# Tuning a minibinder against a HicB-like antitoxin

The target is a HicB-like antitoxin domain-containing protein from the Terrabacteria group, possibly a single domain of it: MRLEYAVVYERTPNNYCAYAPDVPGCASTADTWDLIQKNISEALAFHIESLIEEGTPIPEPAMSVSDAMMFHAQLTRNDSEPPAELPTTVSLAQVDLPKSLATRAS

The starting design is a 77-residue minibinder: MSEIEKLFDEAIEALKKSGYSKSYKKRLAIILESVIENARRIMKSEKVSEKKKKKAYRMYYEFFPDILKDLKKNIKQ

Here is the predicted structure of the unmutated complex.
């Protein structure tokens, strides 16, 4: 089973941090662009698998890239100073679930 | 789990001391809190297998130190 979630990637001075707005608590870090994409996809798959094991509904991949950018902007809103943004990219990450878990998610 | 909780506390402390903007600090604090909450759910669950709990522990144990390293490099900057 393949799912697709929007992921927000921030470049810090030292590495990358990524998180998925539709999947709270799912975040990753990595030293390179290639590695952060791999790490967040693995973290998403792992998080979804844990929800399936618990019998918890899988978060719906409801946000577009545009919606995720808006979500990110709202997290940074600060009336007392202008926003200072780290370089940010938003894209869709594909998540492949193991065959055995995919039949449980039906 | 006490080790992950300690790392979370250290990350929050380092975030407050960092030179990042107030908006970034607010955003990262929200993300860190959601991550630790998810970690607590998984580690306390009676339904999540011990194999998956061990993998989750490893993932969180790697995540928080990476965050800490970045924050400590940016103190006062």
């Amino acid at each position: 089973m393949r799912l697709e979630y929007a992921v927000v990637y921030e470049r810090t001075p030292n590495n990358y941090c990524a998180y998925a707005p539709d999947v709270p608590g799912c975040a990753s870090t990595a030293d390179t662009w290639d590695l952060i994409q791999k790490n967040i996809s693995e973290a998403l798959a792992f998080h979804i698998e844990s929800l399936i094991e618990e019998g918890t509904p899988i978060p719906e991949p409801a946000m577009s890239v545009s919606d995720a950018m808006m979500f990110h902007a709202q997290l940074t809103r600060n009336d007392s100073e202008p926003p200072a943004e780290l370089p940010t990219t938003v894209s869709l990450a594909q998540v492949d679930l193991p065959k055995s878990l995919a039949t449980r998610a039906s | 789990m006490s080790e992950i909780e300690k790392l979370f506390d250290e990350a929050i402390e380092a975030l407050k001391k960092s030179g990042y903007s107030k908006s970034y600090k607010k955003r990262l604090a929200i993300i860190l809190e959601s991550v630790i909450e998810n970690a607590r759910r998984i580690m306390k669950s009676e339904k999540v297998s011990e194999k998956k709990k061990k993998k989750a522990y490893r993932m969180y144990y790697e995540f928080f130190p990476d965050i800490l390293k970045d924050l400590k490099k940016n103190i006062k900057q």

The binder engages mainly through its second and third helices and the loop joining them. That loop and the adjoining turns meet a helical stretch of the target carrying Phe46, His47, Ser50 and the acidic Glu49, Glu53 and Glu54. Farther along, helix 3 crosses the target's Ala27–Thr29 strand and reaches its Thr12–Asn14 loop, while the start of helix 2 lies against target Glu10, Leu75, Thr76 and Leu86.

All structures and binding changes described here are computed predictions, untested by measurement. Each candidate is built from the best design so far, the incumbent, and compared with it. Mutations always refer to the binder.

## 1. S23A/R41L/K55P

This candidate is predicted to bind more weakly than the starting design. In helix 2, Ala23 still touches target Thr76, but Leu41 gives up arginine's salt bridge to target Glu54 and hydrogen bond to Ser50. Pro55 stays against target Phe46, though proline may strain helix 3. The individual costs cannot be separated.

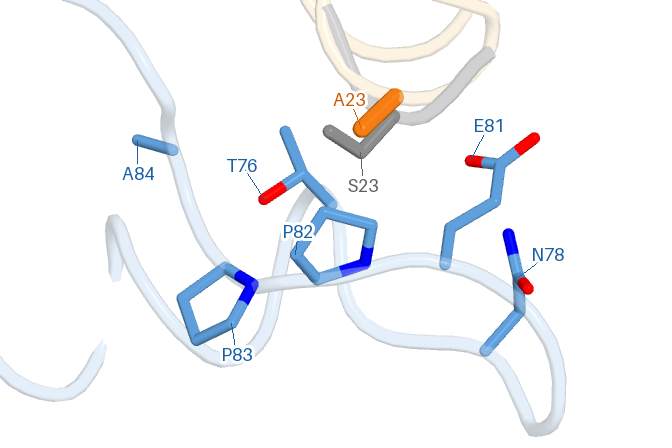
S23A near target Thr76 and Ala84, with the old side chain gray, the new one orange and target residues blue. Only one of the repeated predictions is pictured each time, with dashes for its possible hydrogen bonds; only those that persist from model to model count as bonds in the text.

## 2. Y20L/S23G/A56R

Together these mutations are predicted to impair binding severely. Originally, loop residue Tyr20 rests on target Pro13, Ser23 on target Thr76 and Ala56 on target Phe46. The mutant cannot be placed reliably on the target, so crowding of Phe46 by the much larger arginine is only a possible explanation.

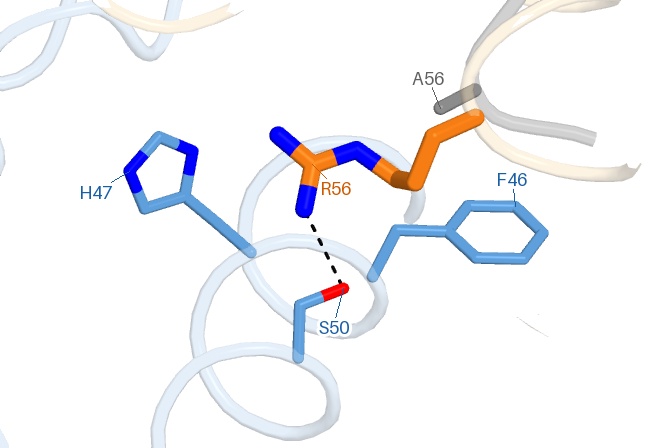
A56R beside target Phe46, His47 and Ser50.

## 3. Y24F

Removing this hydroxyl from helix 2 is predicted to impair binding. Tyr24 lies against target Glu10 and Leu86, whereas phenylalanine keeps Glu10 and trades Leu86 for Thr12. Losing the hydrophobic leucine contact may account for the cost.

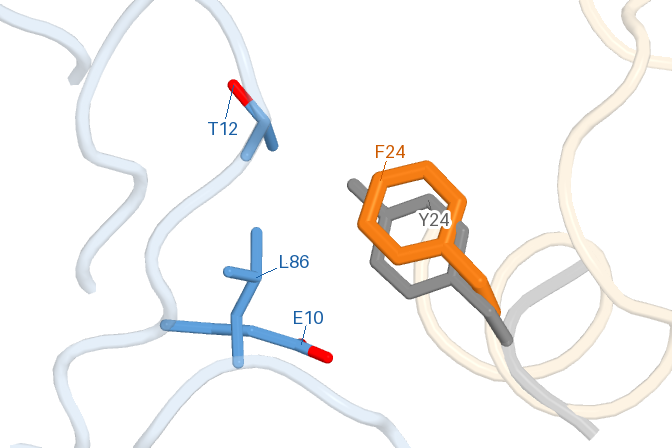
Y24F among target Glu10, Thr12 and Leu86.

## 4. K22Q

Predicted binding is essentially unchanged, so the incumbent stays. Lys22, early in helix 2, only grazes target Asn78 and Glu81. Glutamine settles against Glu81 and hydrogen-bonds to it through the binder backbone, showing that an added contact need not bring a gain.

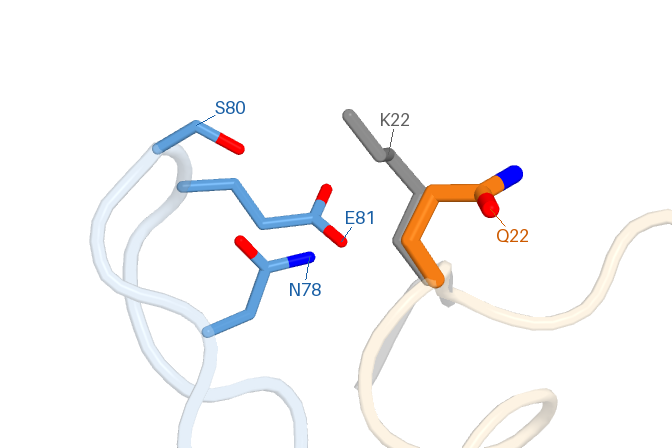
K22Q near target Asn78, Ser80 and Glu81.

## 5. K22R/F63R/D66Q

The combination is predicted to bind more weakly. In helix 3, Phe63 covers the target's Ala27–Thr29 strand; arginine keeps only Ser28 there, reaching instead to target Asn39 and a salt bridge with Glu42. Gln66 loses aspartate's hydrogen bond to target Thr29, and Arg22 remains peripheral. The new charge pair may not repay the reduced coverage of the strand.

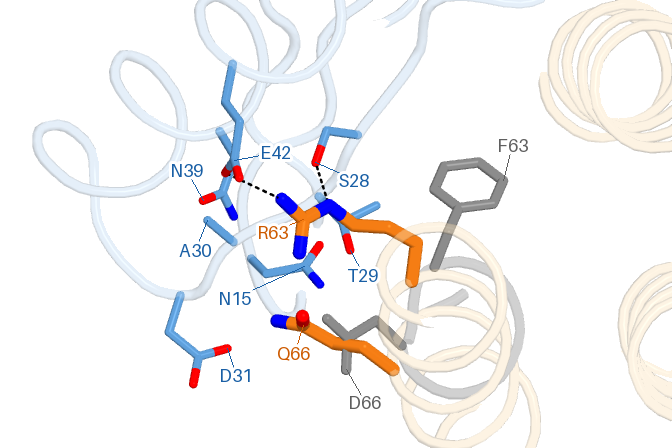
F63R and D66Q with target Ser28, Thr29, Asn39 and Glu42.

## 6. R41E

This charge reversal is predicted to impair binding greatly. Arg41 hydrogen-bonds to target Ser50 and pairs with Glu54. No dependable complex emerges for the mutant, but a carboxylate here would plausibly turn attraction to the acidic target helix into repulsion.

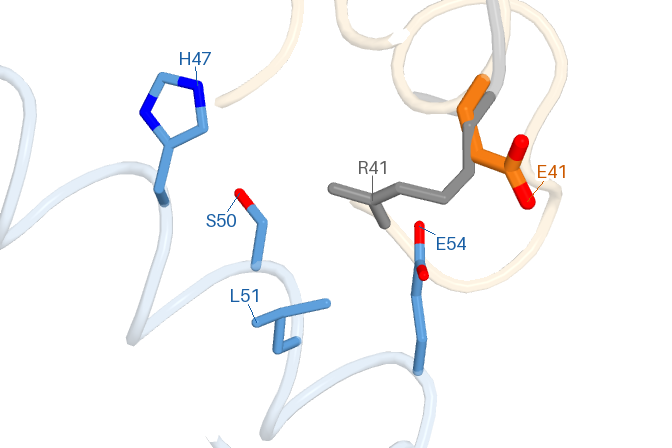
R41E beside target Ser50 and Glu54.

## 7. R41I/K47R/V48W

This candidate is predicted to bind far more weakly. Binder Arg41 and loop residues Lys47 and Val48 all meet target Glu54 in the incumbent, while the placement of their replacements is uncertain. Isoleucine cannot supply the salt bridge, and tryptophan may be too bulky for the loop.

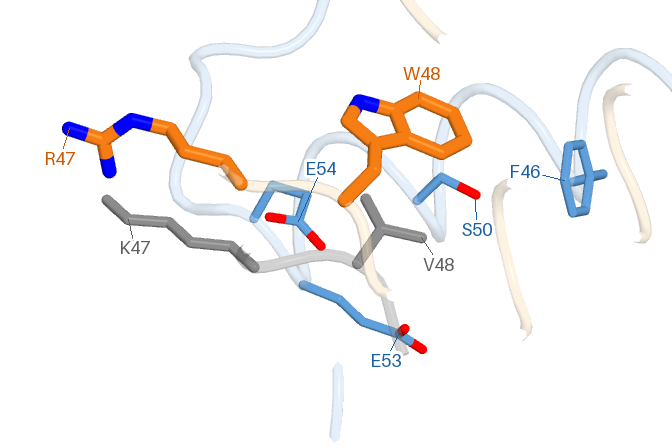
V48W and K47R near target Ser50, Glu53 and Glu54.

## 8. S21D

The mutation leaves predicted binding about level and is not retained. Loop residue Ser21 scarcely reaches target Ala84. Aspartate comes close to the like-charged target Glu81, apparently at little cost, perhaps because water screens charges at the rim.

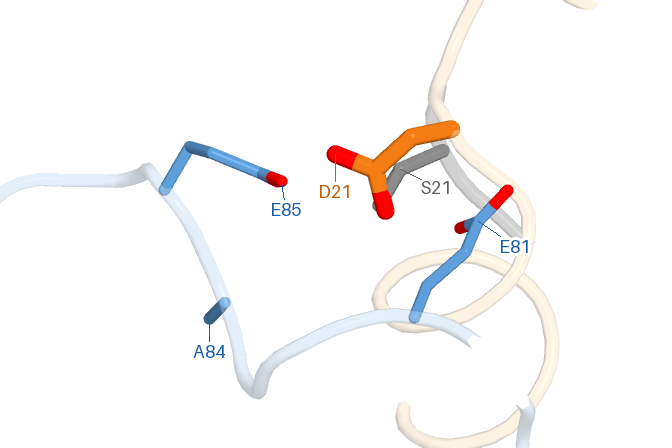
S21D near target Glu81, Ala84 and Glu85.

## 9. R27Y/R41Q/F63Y

These changes are predicted to impair binding. In helix 2, Tyr27 replaces a salt bridge to target Glu10 with a hydrogen bond and adds contact with target Tyr19. Tyr63 covers the same strand as phenylalanine. Gln41 lets go of target Ser50 and Glu54, making it a plausible, though unisolated, cause.

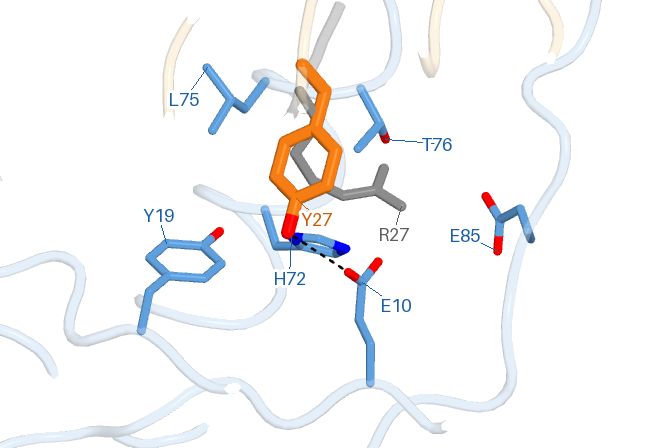
R27Y among target Glu10, Tyr19, His72, Leu75 and Thr76.

## 10. D70Y

With tyrosine at this helix 3 position, the design is predicted to bind more weakly. Asp70 hydrogen-bonds to target Thr12 and Asn14. Tyrosine still touches Asn14 but bonds to target Asp31 instead, and binder Lys73 loses its Asn14 contact. This polar loop seems to suit a carboxylate better than a ring.

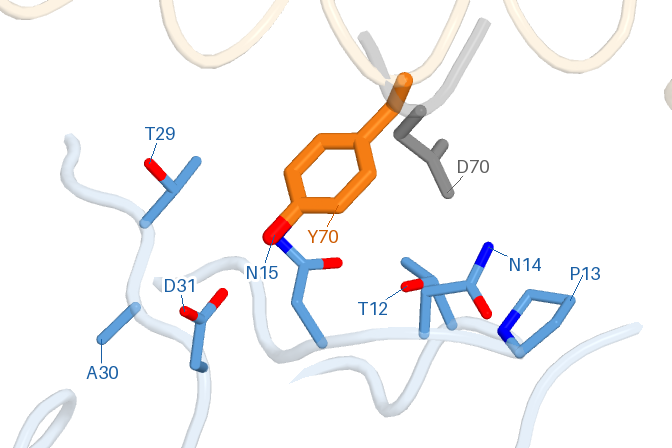
D70Y with target Thr12, Asn14 and Asp31.

## 11. A56G

This mutation is predicted to improve binding, and the candidate becomes the incumbent. Ala56 in helix 3 presses against target Phe46, which glycine hardly contacts. Binder Ile42 now reaches that ring and binder Ser49 gains a hydrogen bond to target Glu53, although Lys52 loses its salt bridge there. Removing the methyl group may let neighbors fit better, outweighing glycine's usual cost in a helix.

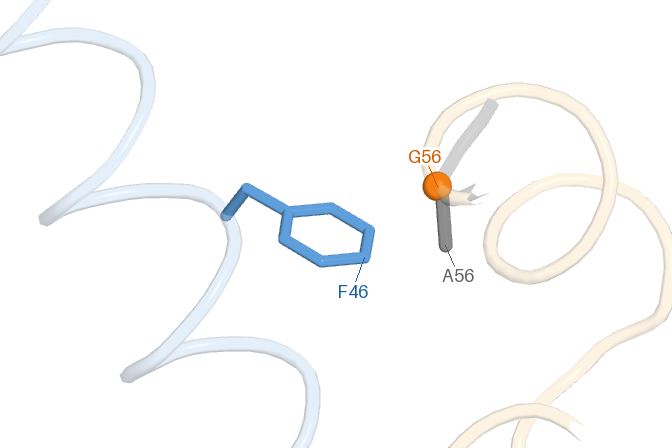
A56G beside target Phe46.

## 12. S34Q/K52R/F63Y

The candidate is predicted to bind more tightly, so all three mutations join A56G. Gln34 in helix 2 rests on target Pro24, which serine only brushed. Arg52 in helix 3 keeps lysine's salt bridge to target Glu49 and restores the one to Glu53, a span that suits its broad guanidinium group. Tyr63 preserves the strand contacts, and binder Tyr60 now meets target Phe46. The credit belongs to the set.

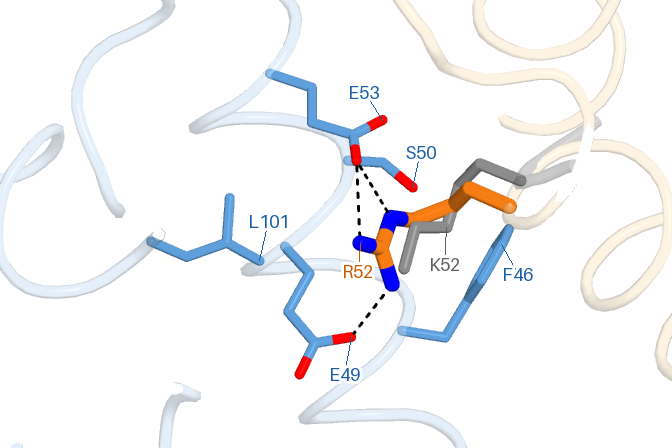
K52R with target Phe46, Glu49, Ser50 and Glu53.

## 13. V48I

No appreciable change in binding is predicted, and valine stays. The larger loop residue touches target Ser50 as well as Glu54. However, binder Ser49 loses a hydrogen bond to target Glu53 and Tyr60 leaves target Phe46, so gains and losses may cancel.

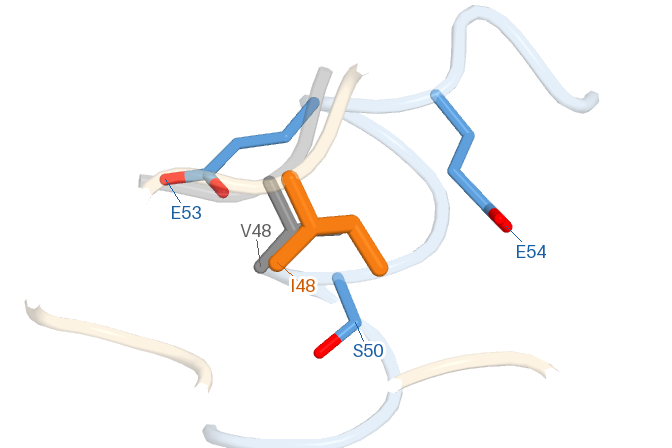
V48I near target Ser50, Glu53 and Glu54.

## 14. R41K/V48M/D70Y

This trio is predicted to impair binding sharply. Despite its positive charge, Lys41 does not maintain arginine's salt bridge to target Glu54, suggesting that reach and shape matter too. Met48 adds contact with target Ser50. Tyr70, already unfavorable alone, exchanges hydrogen bonds to target Thr12 and Asn14 for packing against Thr12, Pro13 and Leu86.

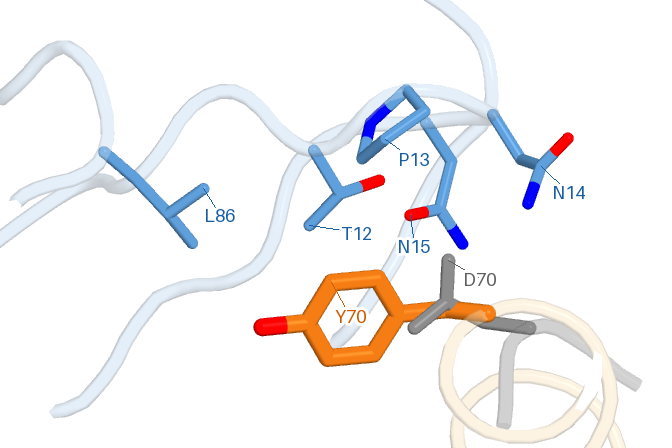
D70Y among target Thr12, Pro13, Asn14 and Leu86.

## 15. I42L

The design is predicted to bind about as tightly as the incumbent, which remains. Leucine in helix 2 keeps isoleucine's contact with target Phe46 but not Ser50, amid mixed gains and losses elsewhere. Either hydrophobic shape appears acceptable beside the ring.

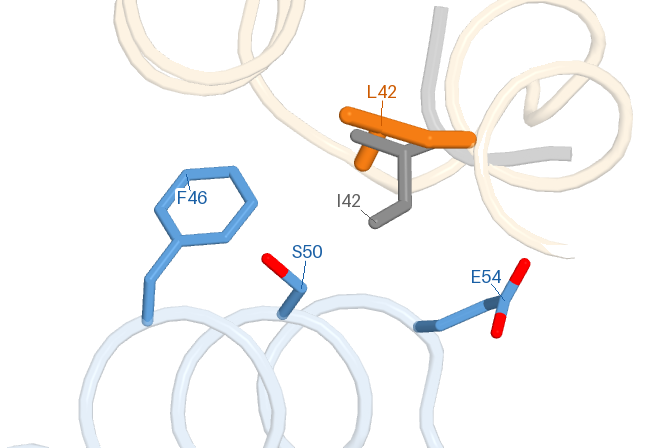
I42L beside target Phe46, Ser50 and Glu54.

## 16. K22E/Y24M/R27M

Much weaker binding is predicted. Met24 loses tyrosine's contact with target Leu86. Met27 stays against target His72, Leu75 and Thr76 but cannot pair with Glu10. Glu22 bonds through its backbone to target Glu81 while bringing a negative charge toward it. Lost aromatic packing and less favorable charge could both contribute.

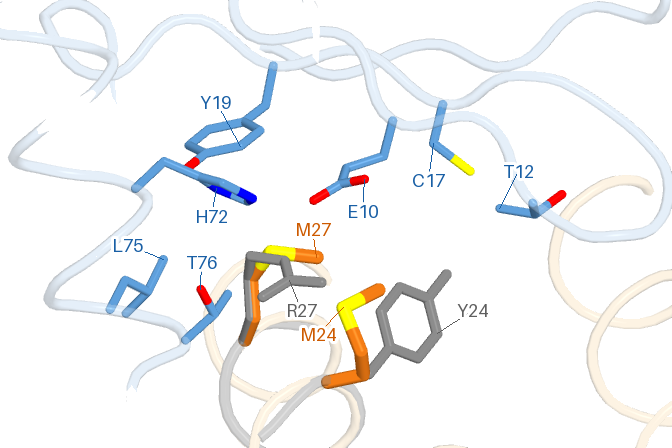
R27M and Y24M with target Glu10, His72, Leu75 and Thr76.

## 17. S23G/R27G/M59I

These mutations are predicted to improve binding and are all carried forward. The glycines give up most of their positions' contacts around target Thr76, along with Arg27's salt bridge to target Glu10. In helix 3, Ile59 keeps target Phe46 but releases Ala43.

Meanwhile, binder Tyr24 gains a hydrogen bond to target Glu10, Lys26 bonds to the backbone of target Leu75, and Tyr20 moves from target Pro13 to Leu86. Smaller residues may allow helix 2 to reseat, although no mutation is tested alone. The Arg27 salt bridge is evidently dispensable in this setting.

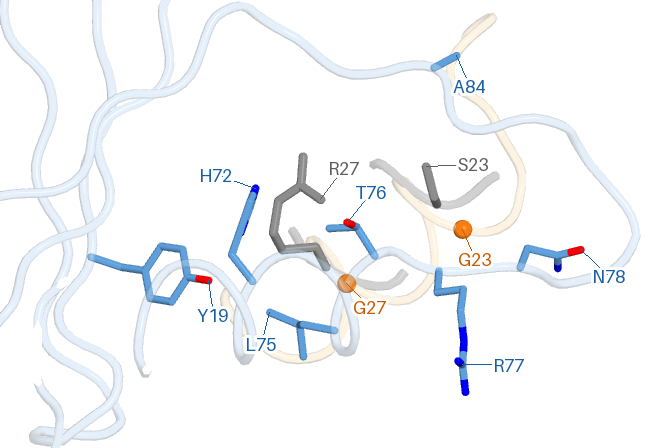
R27G and S23G near target His72, Leu75 and Thr76.

## 18. S21A/K22Q/D70E

This candidate is predicted to bind much more weakly. Ala21 and Gln22 make no stable target contact, whereas Lys22 lay against target Asn78 and Glu81. Glu70 hydrogen-bonds to target Asn14 in place of Thr12. Binder Tyr20 and Tyr24 also lose target Leu86 and Glu10, respectively, suggesting that the start of helix 2 has shifted.

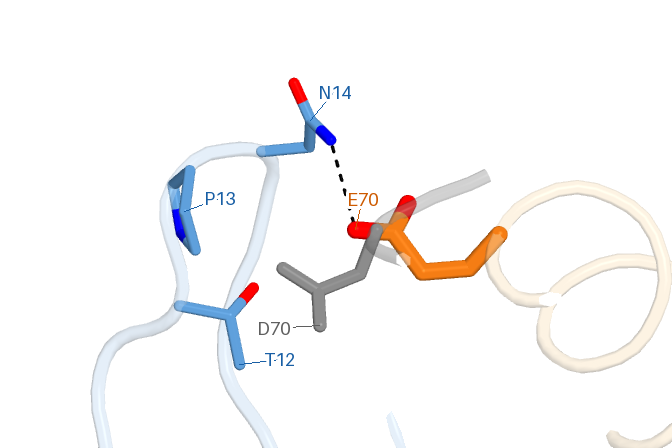
D70E beside target Thr12, Pro13 and Asn14.

## 19. K22Q/Y24F/D70E

Predicted binding is about unchanged, and the incumbent stays. Gln22 preserves lysine's contacts. Phe24 loses the hydrogen bond to target Glu10 but this time keeps Leu86, while Glu70 bonds to both target Thr12 and Asn14, possibly compensating. Since K22Q and D70E are tolerated here, suspicion for the previous result falls on S21A, though Y24F clouds the comparison and S21D was harmless earlier.

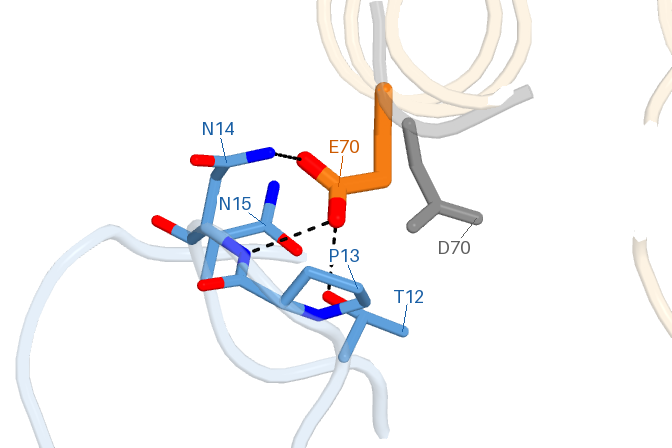
D70E with target Thr12, Pro13, Asn14 and Asn15.

## The final design and what the target wants

The best design is candidate 17, which carries S23G/R27G/S34Q/K52R/A56G/M59I/F63Y. Its interface is modelled with confidence, and it is predicted to bind far more tightly than the starting design.

Its sequence is: MSEIEKLFDEAIEALKKSGYSKGYKKGLAIILEQVIENARRIMKSEKVSEKRKKKGYRIYYEYFPDILKDLKKNIKQ

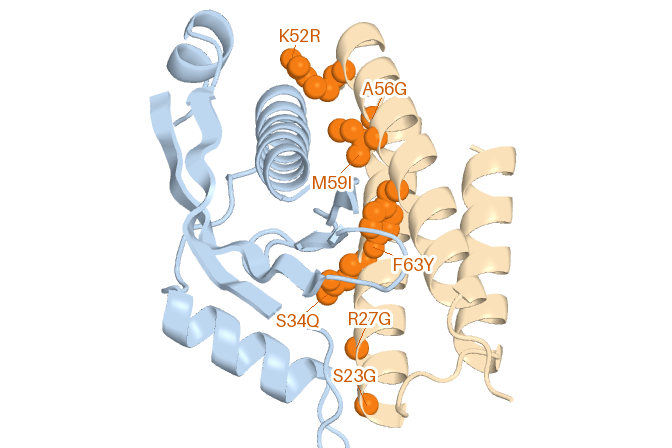
The final complex, with the target pale blue, the binder pale orange and side chains that differ from the start as orange spheres.

The predictions favor positive charge facing the target's acidic helix: binder Arg41 against Glu54, and Arg52 between Glu49 and Glu53. Around target Phe46, they favor hydrophobic residues at binder positions 42 and 59, with glycine at 56 leaving room.

Elsewhere, they favor an aromatic ring at binder position 63 over the target's Ala27–Thr29 strand, and a carboxylate at 70 beside target Thr12 and Asn14. Position 24 suits an aromatic residue, most reliably tyrosine, against target Glu10 and Leu86. Gly23 and Gly27 are supported only as part of a combination, as are Gln34, Arg52, Ile59 and Tyr63.

The predictions argue most strongly against replacing Arg41, since every candidate that does so fares worse, including one with lysine. They also disfavor tyrosine at 70. With less certainty, because the mutations come in groups, they discourage proline at 55, arginine at 56 or 63, and methionine at 24.